The target is a DUF4911 domain-containing protein from Candidatus Binatus sp., and the sequence used may represent only one domain of it. The binder was a helical minibinder of 92 residues.

Target sequence: MSKRPPSIDSMLIAIPPEQIVLFKSIVESYDNLATLRTEDPTRHHLRIYFSADSRAEVEAMMASLAAQFTIERIGEG

Starting binder sequence: SKKKLKKKLKKIVDDIYKGKDEKEIEKKLKEALEEEFKDDKSIKKALRIALKILDEAGEKAEKSGDEKEKKNYQKVRSIFVKVLNNLLKAYQ

Predicted complex (target, then binder):
Amino acid sequence: MSKRPPSIDSMLIAIPPEQIVLFKSIVESYDNLATLRTEDPTRHHLRIYFSADSRAEVEAMMASLAAQFTIERIGEG
Amino acid sequence: SKKKLKKKLKKIVDDIYKGKDEKEIEKKLKEALEEEFKDDKSIKKALRIALKILDEAGEKAEKSGDEKEKKNYQKVRSIFVKVLNNLLKAYQ
């Protein structure tokens, strides 16, 4: 019972609505790396959930995607 | 390996740089990609190859510092994103 469960991190982003479908499809192409949820559909806010152990890989993915997508980071979870 | 797809996409990028007709480019790009839009596994691979192509074009434009190369990259990106979105919507 003393084993610590993995921590879950998140980040909140805004993406232009016309880019969301492709962005989501690409993020989901990274097997078991991150899960996306719509936070506020009227503001096109998405929350990305991931294991804290995966933060470095998620940050690398987001940096790569920033070259192709208009991503506004609004907050961290 | 999707070496054949990557070669086709690189040729299409070159056609864009040469200023060929945009509607013909979109048709060629759609034809090259649509055969991969048969199942989720093939789509994931095609998306990752397309992203790599865009990253390479963007890196070239950044290293050159040339406004023409930046415009070429933006055109490549615009066309690729448009065609990929249309294929994803049709696949559903």

The site spanned two helical stretches of the target, one bearing E18, V21, L22, S25, I26, E28 and S29 and the other S64, L65, A67 and Q68, along with loop residues Y30, D31 and F69. The binder faced it with helices 3 and 4. Nothing was tested at the bench: all structures and all effects on binding are model predictions. A script chose the mutations, and each mutant was compared with the working design, the best obtained up to that point.

## Mutant 1: R48G

R48G ranked worse than the starting design. Binder R48, in helix 3, had rested against target S29 and Y30, whereas the mutant could not be placed reliably on the target. Glycine offers no side chain and tends to destabilize helices, and either property may have mattered.

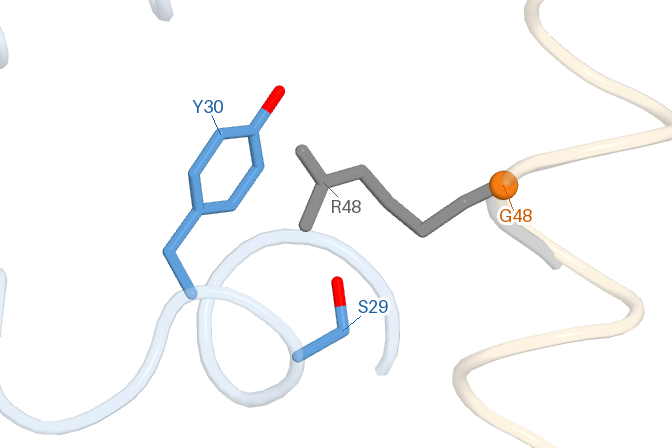
R48G overlaid on the earlier pose near target S29 and Y30, with the old side chain gray, the new residue orange and target residues blue. In every panel, a dashed line is a polar contact in that particular model; some don't hold up in repeat predictions, and the text doesn't count them.

## Mutant 2: L84Q

The predicted effect of L84Q was negative. Binder L84, in helix 4, had made a hydrophobic contact with target L22, and the mutant's position was uncertain. A polar amide is probably a poor partner for that leucine.

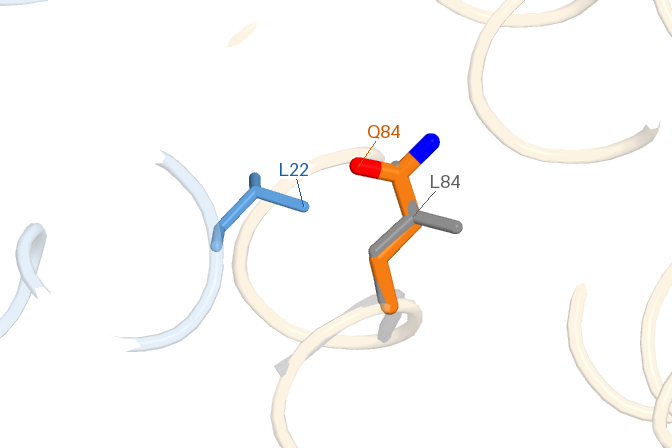
L84Q overlaid on the earlier pose beside target L22.

## Mutant 3: R48W

R48W scored below the working design. No dependable arrangement replaced the arginine's contacts with target S29 and Y30. Since both glycine and tryptophan fared worse, this position may need a long, flexible side chain more than bulk.

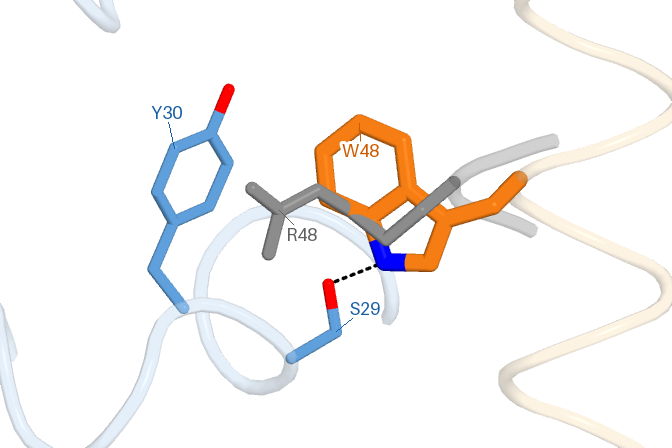
R48W with target S29 and Y30.

## Mutant 4: L84V

L84V was predicted to bind worse, and its docking was unresolved. Valine is hydrophobic but shorter than leucine and may not reach target L22. Together with L84Q, this suggested that both nonpolar character and length mattered.

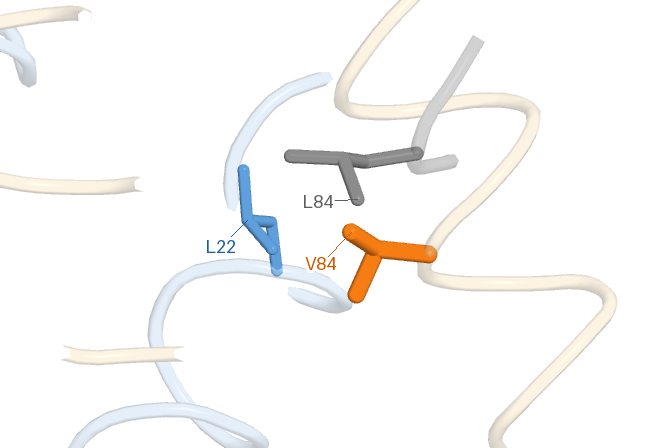
L84V with target L22.

## Mutant 5: L51V/R77L

L51V/R77L ranked worse. Binder L51, in helix 3, had touched target L65 and Q68, while binder R77, in helix 4, had lain along Q68 and hydrogen-bonded to its backbone. The mutant shortened the first side chain and removed the donor groups of the second, but with no trustworthy complex, neither change could be singled out.

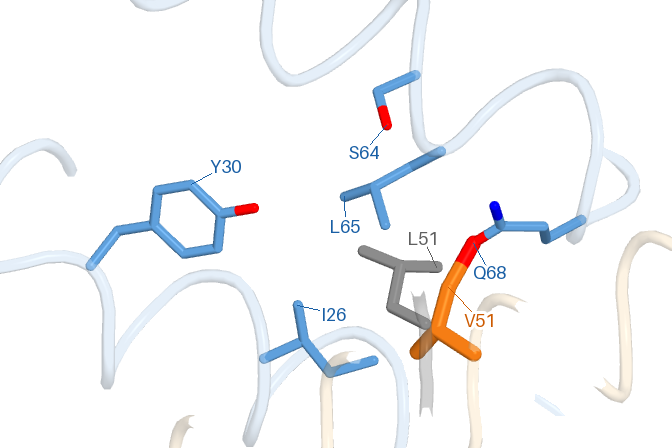
L51V among target I26, Y30, S64, L65 and Q68.

## Mutant 6: D55R/L88F

For D55R/L88F, the predicted effect was negative. Binder D55, in helix 3, had hydrogen-bonded to target S64 and Q68, and binder L88, in helix 4, had covered target V21, L22 and S25. The mutant lacked a well-defined placement. Both replacements are larger, so crowding at either position was possible.

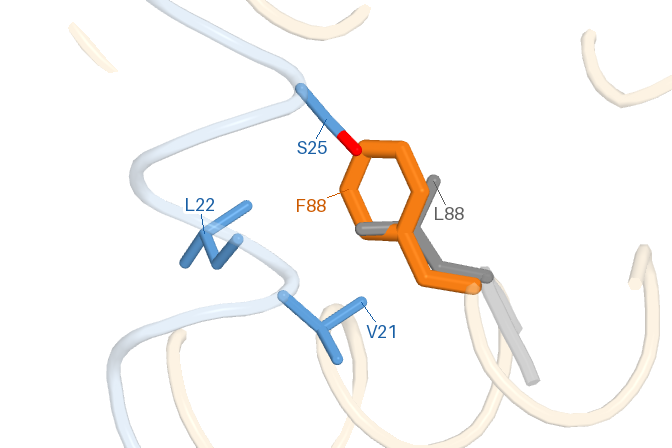
L88F overlaid on the earlier pose near target V21, L22 and S25.

## Mutant 7: L47K/L54A

L47K/L54A scored below the working design. In binder helix 3, L47 had sat against target S25 and I26, and L54 against target Q68. The model could not dock the mutant convincingly, perhaps because of the charge next to I26, the surface lost beside Q68, or both.

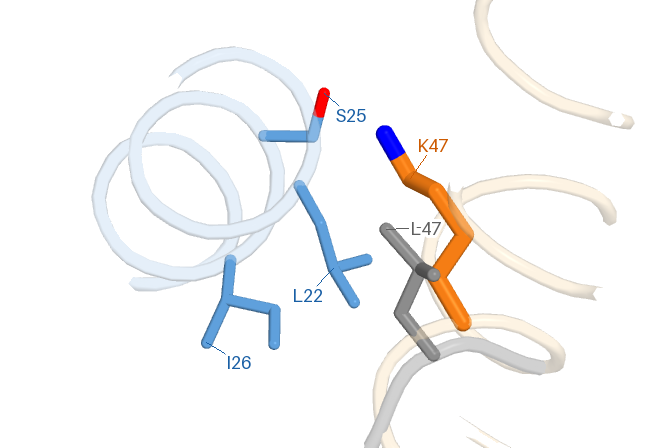
L47K overlaid on the earlier pose near target L22, S25 and I26.

## Mutant 8: L51I/R77Y

L51I/R77Y was predicted to bind worse, with an uncertain binding mode. Isoleucine branches closer to the backbone than leucine and might fit target L65 differently, while tyrosine might not reproduce the arginine's bond to the backbone of target Q68. These effects were not separated.

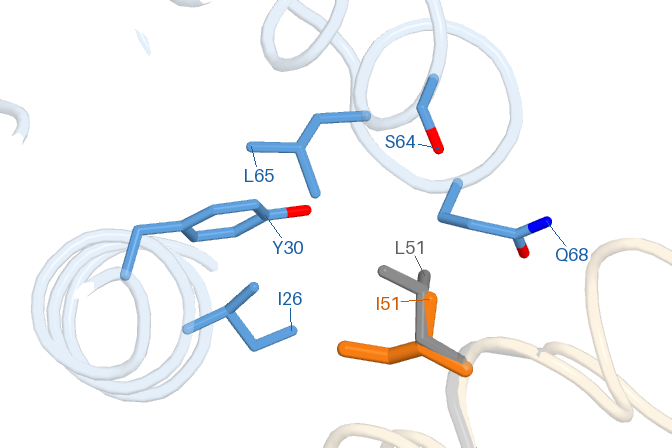
L51I among target I26, Y30, S64, L65 and Q68.

## Mutant 9: L47F/L88F

L47F/L88F ranked worse and yielded no reliable complex. The two binder leucines had shared target S25, with L47 also touching I26 and L88 touching V21 and L22. Rigid rings may have been too large for this helical face, although neither was tested alone.

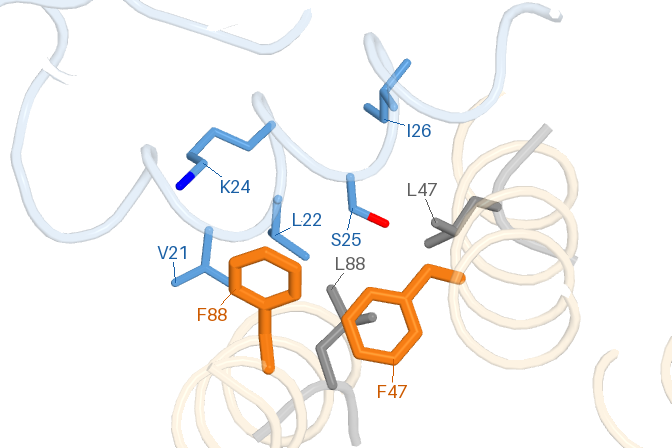
L47F and L88F with target V21, L22, K24, S25 and I26.

## Mutant 10: L47V

L47V had a negative predicted effect, and the binder's placement was in doubt. This mutation isolated position 47 and suggested that hydrophobicity alone was insufficient: leucine's reach toward target S25 and I26 probably counted too.

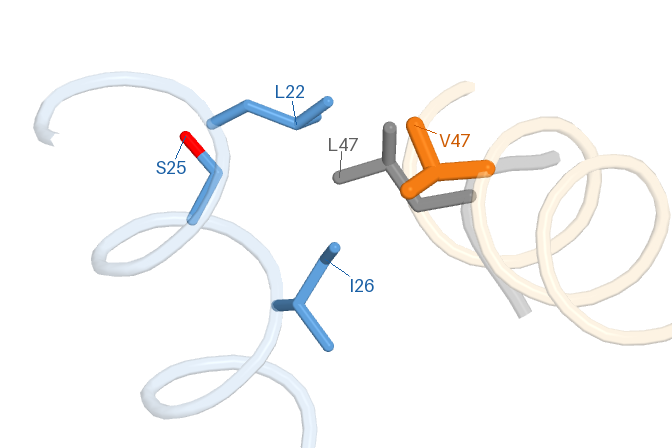
L47V with target L22, S25 and I26.

## Mutant 11: L47E/N85H

L47E/N85H scored below the working design. It put an acid where leucine had met target I26 and replaced binder N85, in helix 4, which had hydrogen-bonded to the backbone of target E18. Either change could have accounted for the unresolved docking.

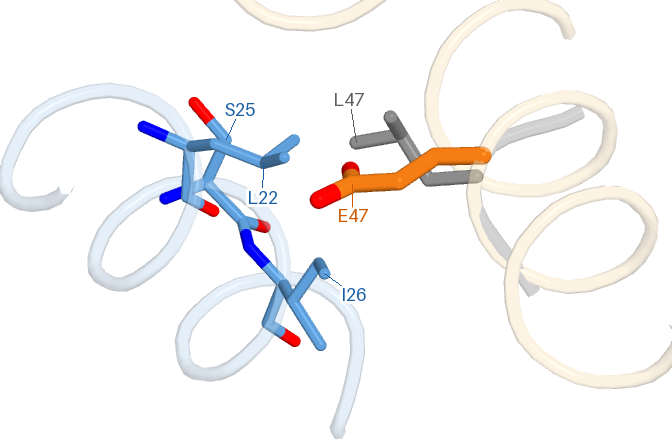
L47E overlaid on the earlier pose near target L22, S25 and I26.

## Mutant 12: N85F

N85F was predicted to bind worse and had no credible placement. Phenylalanine cannot form the side-chain hydrogen bond that asparagine had made to the backbone of target E18. A small polar residue may suit this position better than a ring. The starting design remained the working design.

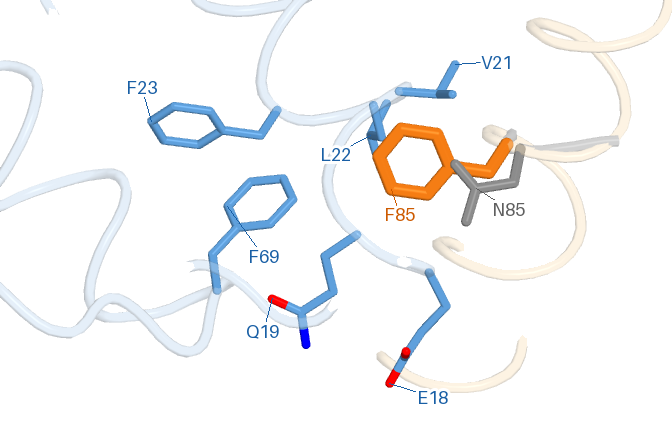
N85F overlaid on the earlier pose near target E18, Q19, V21, L22, F23 and F69.

## Mutant 13: V81F

V81F ranked better and became the working design. Binder V81, in helix 4, had touched only target L22, whereas F81 also reached Q68 and F69. The ring appeared to fill space between the two stretches of the site. This evidently outweighed the loss of binder D55's hydrogen bond to target S64 and of binder R77's packing against Q68.

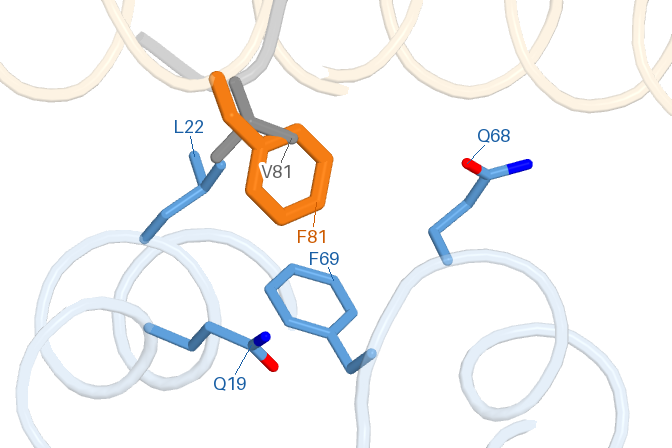
V81F with target Q19, L22, Q68 and F69.

## Mutant 14: K44I

K44I ranked far worse than the V81F working design. Binder K44, in helix 3, had lain against target S29, and the mutant could not be positioned with confidence. Isoleucine lacks lysine's length and charge, which probably suit a polar edge flanked by the acidic target residues E28 and D31.

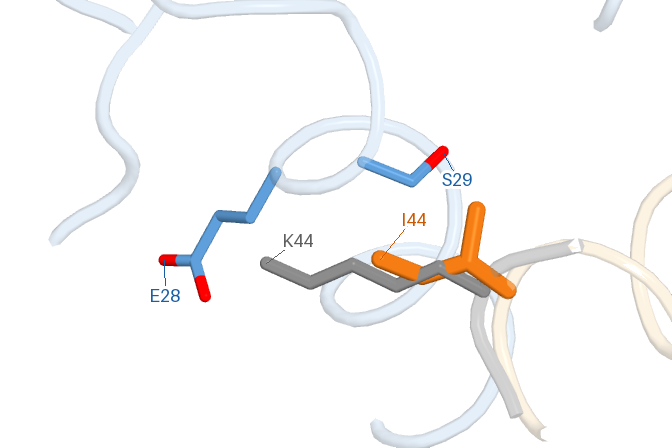
K44I with target E28 and S29.

## Mutant 15: R77K/F81H

The predicted effect of R77K/F81H was positive, and both mutations were carried forward. Binder H81 kept the ring contacts with target L22, Q68 and F69 and added a hydrogen bond to Q68. Binder K77 lay against Q68 and bonded to the backbone of target A67, where arginine had bonded to that of Q68. Elsewhere, binder D55 regained its bond to target S64, and a backbone hydrogen bond between binder L54 and target Q68 disappeared. A ring that also hydrogen-bonds plausibly suited this partly polar spot, but the gain could not be assigned to either mutation.

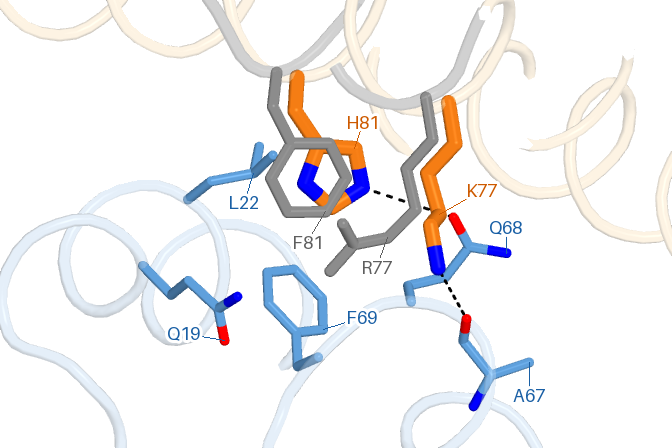
R77K and F81H with target Q19, L22, A67, Q68 and F69.

## Mutant 16: D55N

D55N was predicted to bind far better and joined the working design. Binder D55 had hydrogen-bonded to target S64, while N55 bonded to both the S64 backbone and target Q68. Asparagine is similar in size to aspartate but is neutral and can donate hydrogen bonds as well as accept them, which probably let it bridge these partners. The salt bridge between binder K44 and target D31 also returned, while binder L51 lost contact with Q68.

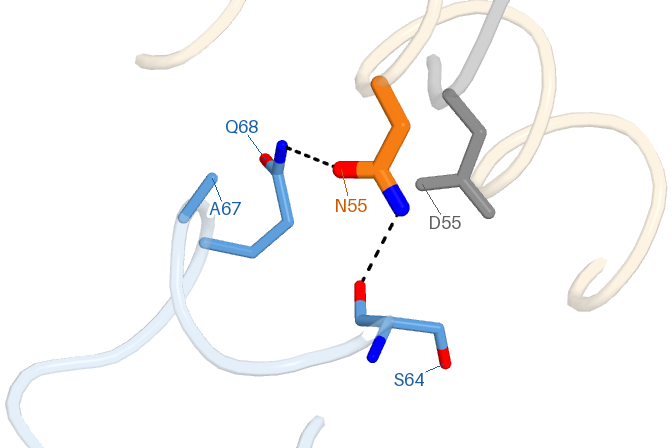
D55N with target S64, A67 and Q68.

## Mutant 17: K77E

K77E scored far below the working design and was not kept. Binder K77 had leaned on target Q68 and bonded to the A67 backbone, but E77 made only marginal contact with either. Glutamate is shorter and cannot donate a hydrogen bond to a backbone carbonyl, and its negative charge may also have been unwelcome there.

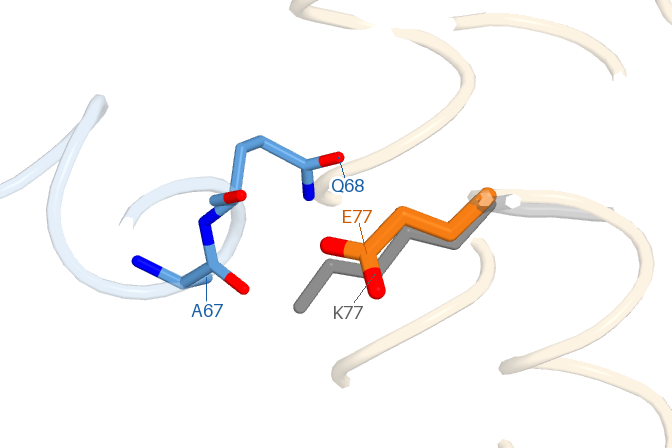
K77E with target A67 and Q68.

## Mutant 18: K3R

K3R ranked about the same as the working design and was not retained. Neither residue at this position in binder helix 1 made a persistent contact with the target, consistent with a conservative exchange outside the interface.

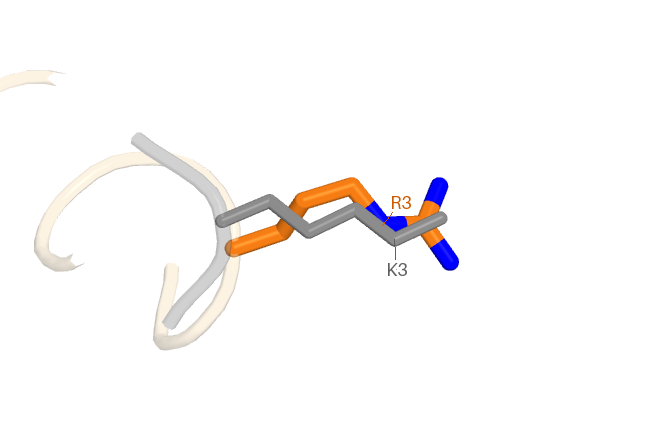
K3R, with no target residue near enough to be shown.

## Final design and what the predictions favor

The best design overall was mutant 16, which carried D55N/R77K/V81H relative to the start. It ranked far better than the starting design, and its interface was predicted with confidence.

Final binder sequence: SKKKLKKKLKKIVDDIYKGKDEKEIEKKLKEALEEEFKDDKSIKKALRIALKILNEAGEKAEKSGDEKEKKNYQKVKSIFHKVLNNLLKAYQ

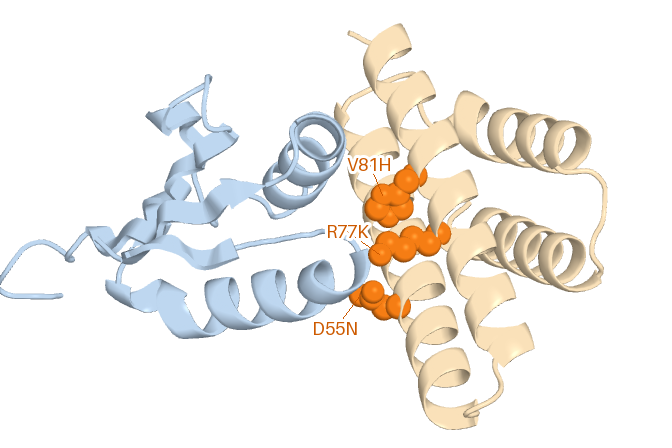
The final complex, with the target pale blue, the binder pale orange and the side chains at positions 55, 77 and 81 as orange spheres.

The predictions favored leucines over the nonpolar part of the site: binder L47 against target S25 and I26, L84 against L22, L88 against V21, L22 and S25, and L51 against L65. The evidence was direct at positions 47 and 84, whereas 51 and 88, like L54 beside target Q68, were changed only in pairs. Long basic side chains were preferred at the edge, with binder K44 meeting target S29 and D31, and binder R48 meeting S29 and Y30. Binder N85 supplied a backbone hydrogen bond, to target L22 in the final model.

The predicted gains clustered around target Q68, which binder Y73 also hydrogen-bonded. There the models favored a neutral amide at binder position 55, a long, positively charged donor at 77, and a ring at 81 spanning target L22, Q68 and F69, with histidine adding a hydrogen bond. They disfavored acids at 55 and 77, valine at 47 or 84, glutamine at 84, phenylalanine at 85, and the replacements tried for K44 and R48, although many of these mutants gave no reliable structure to show why.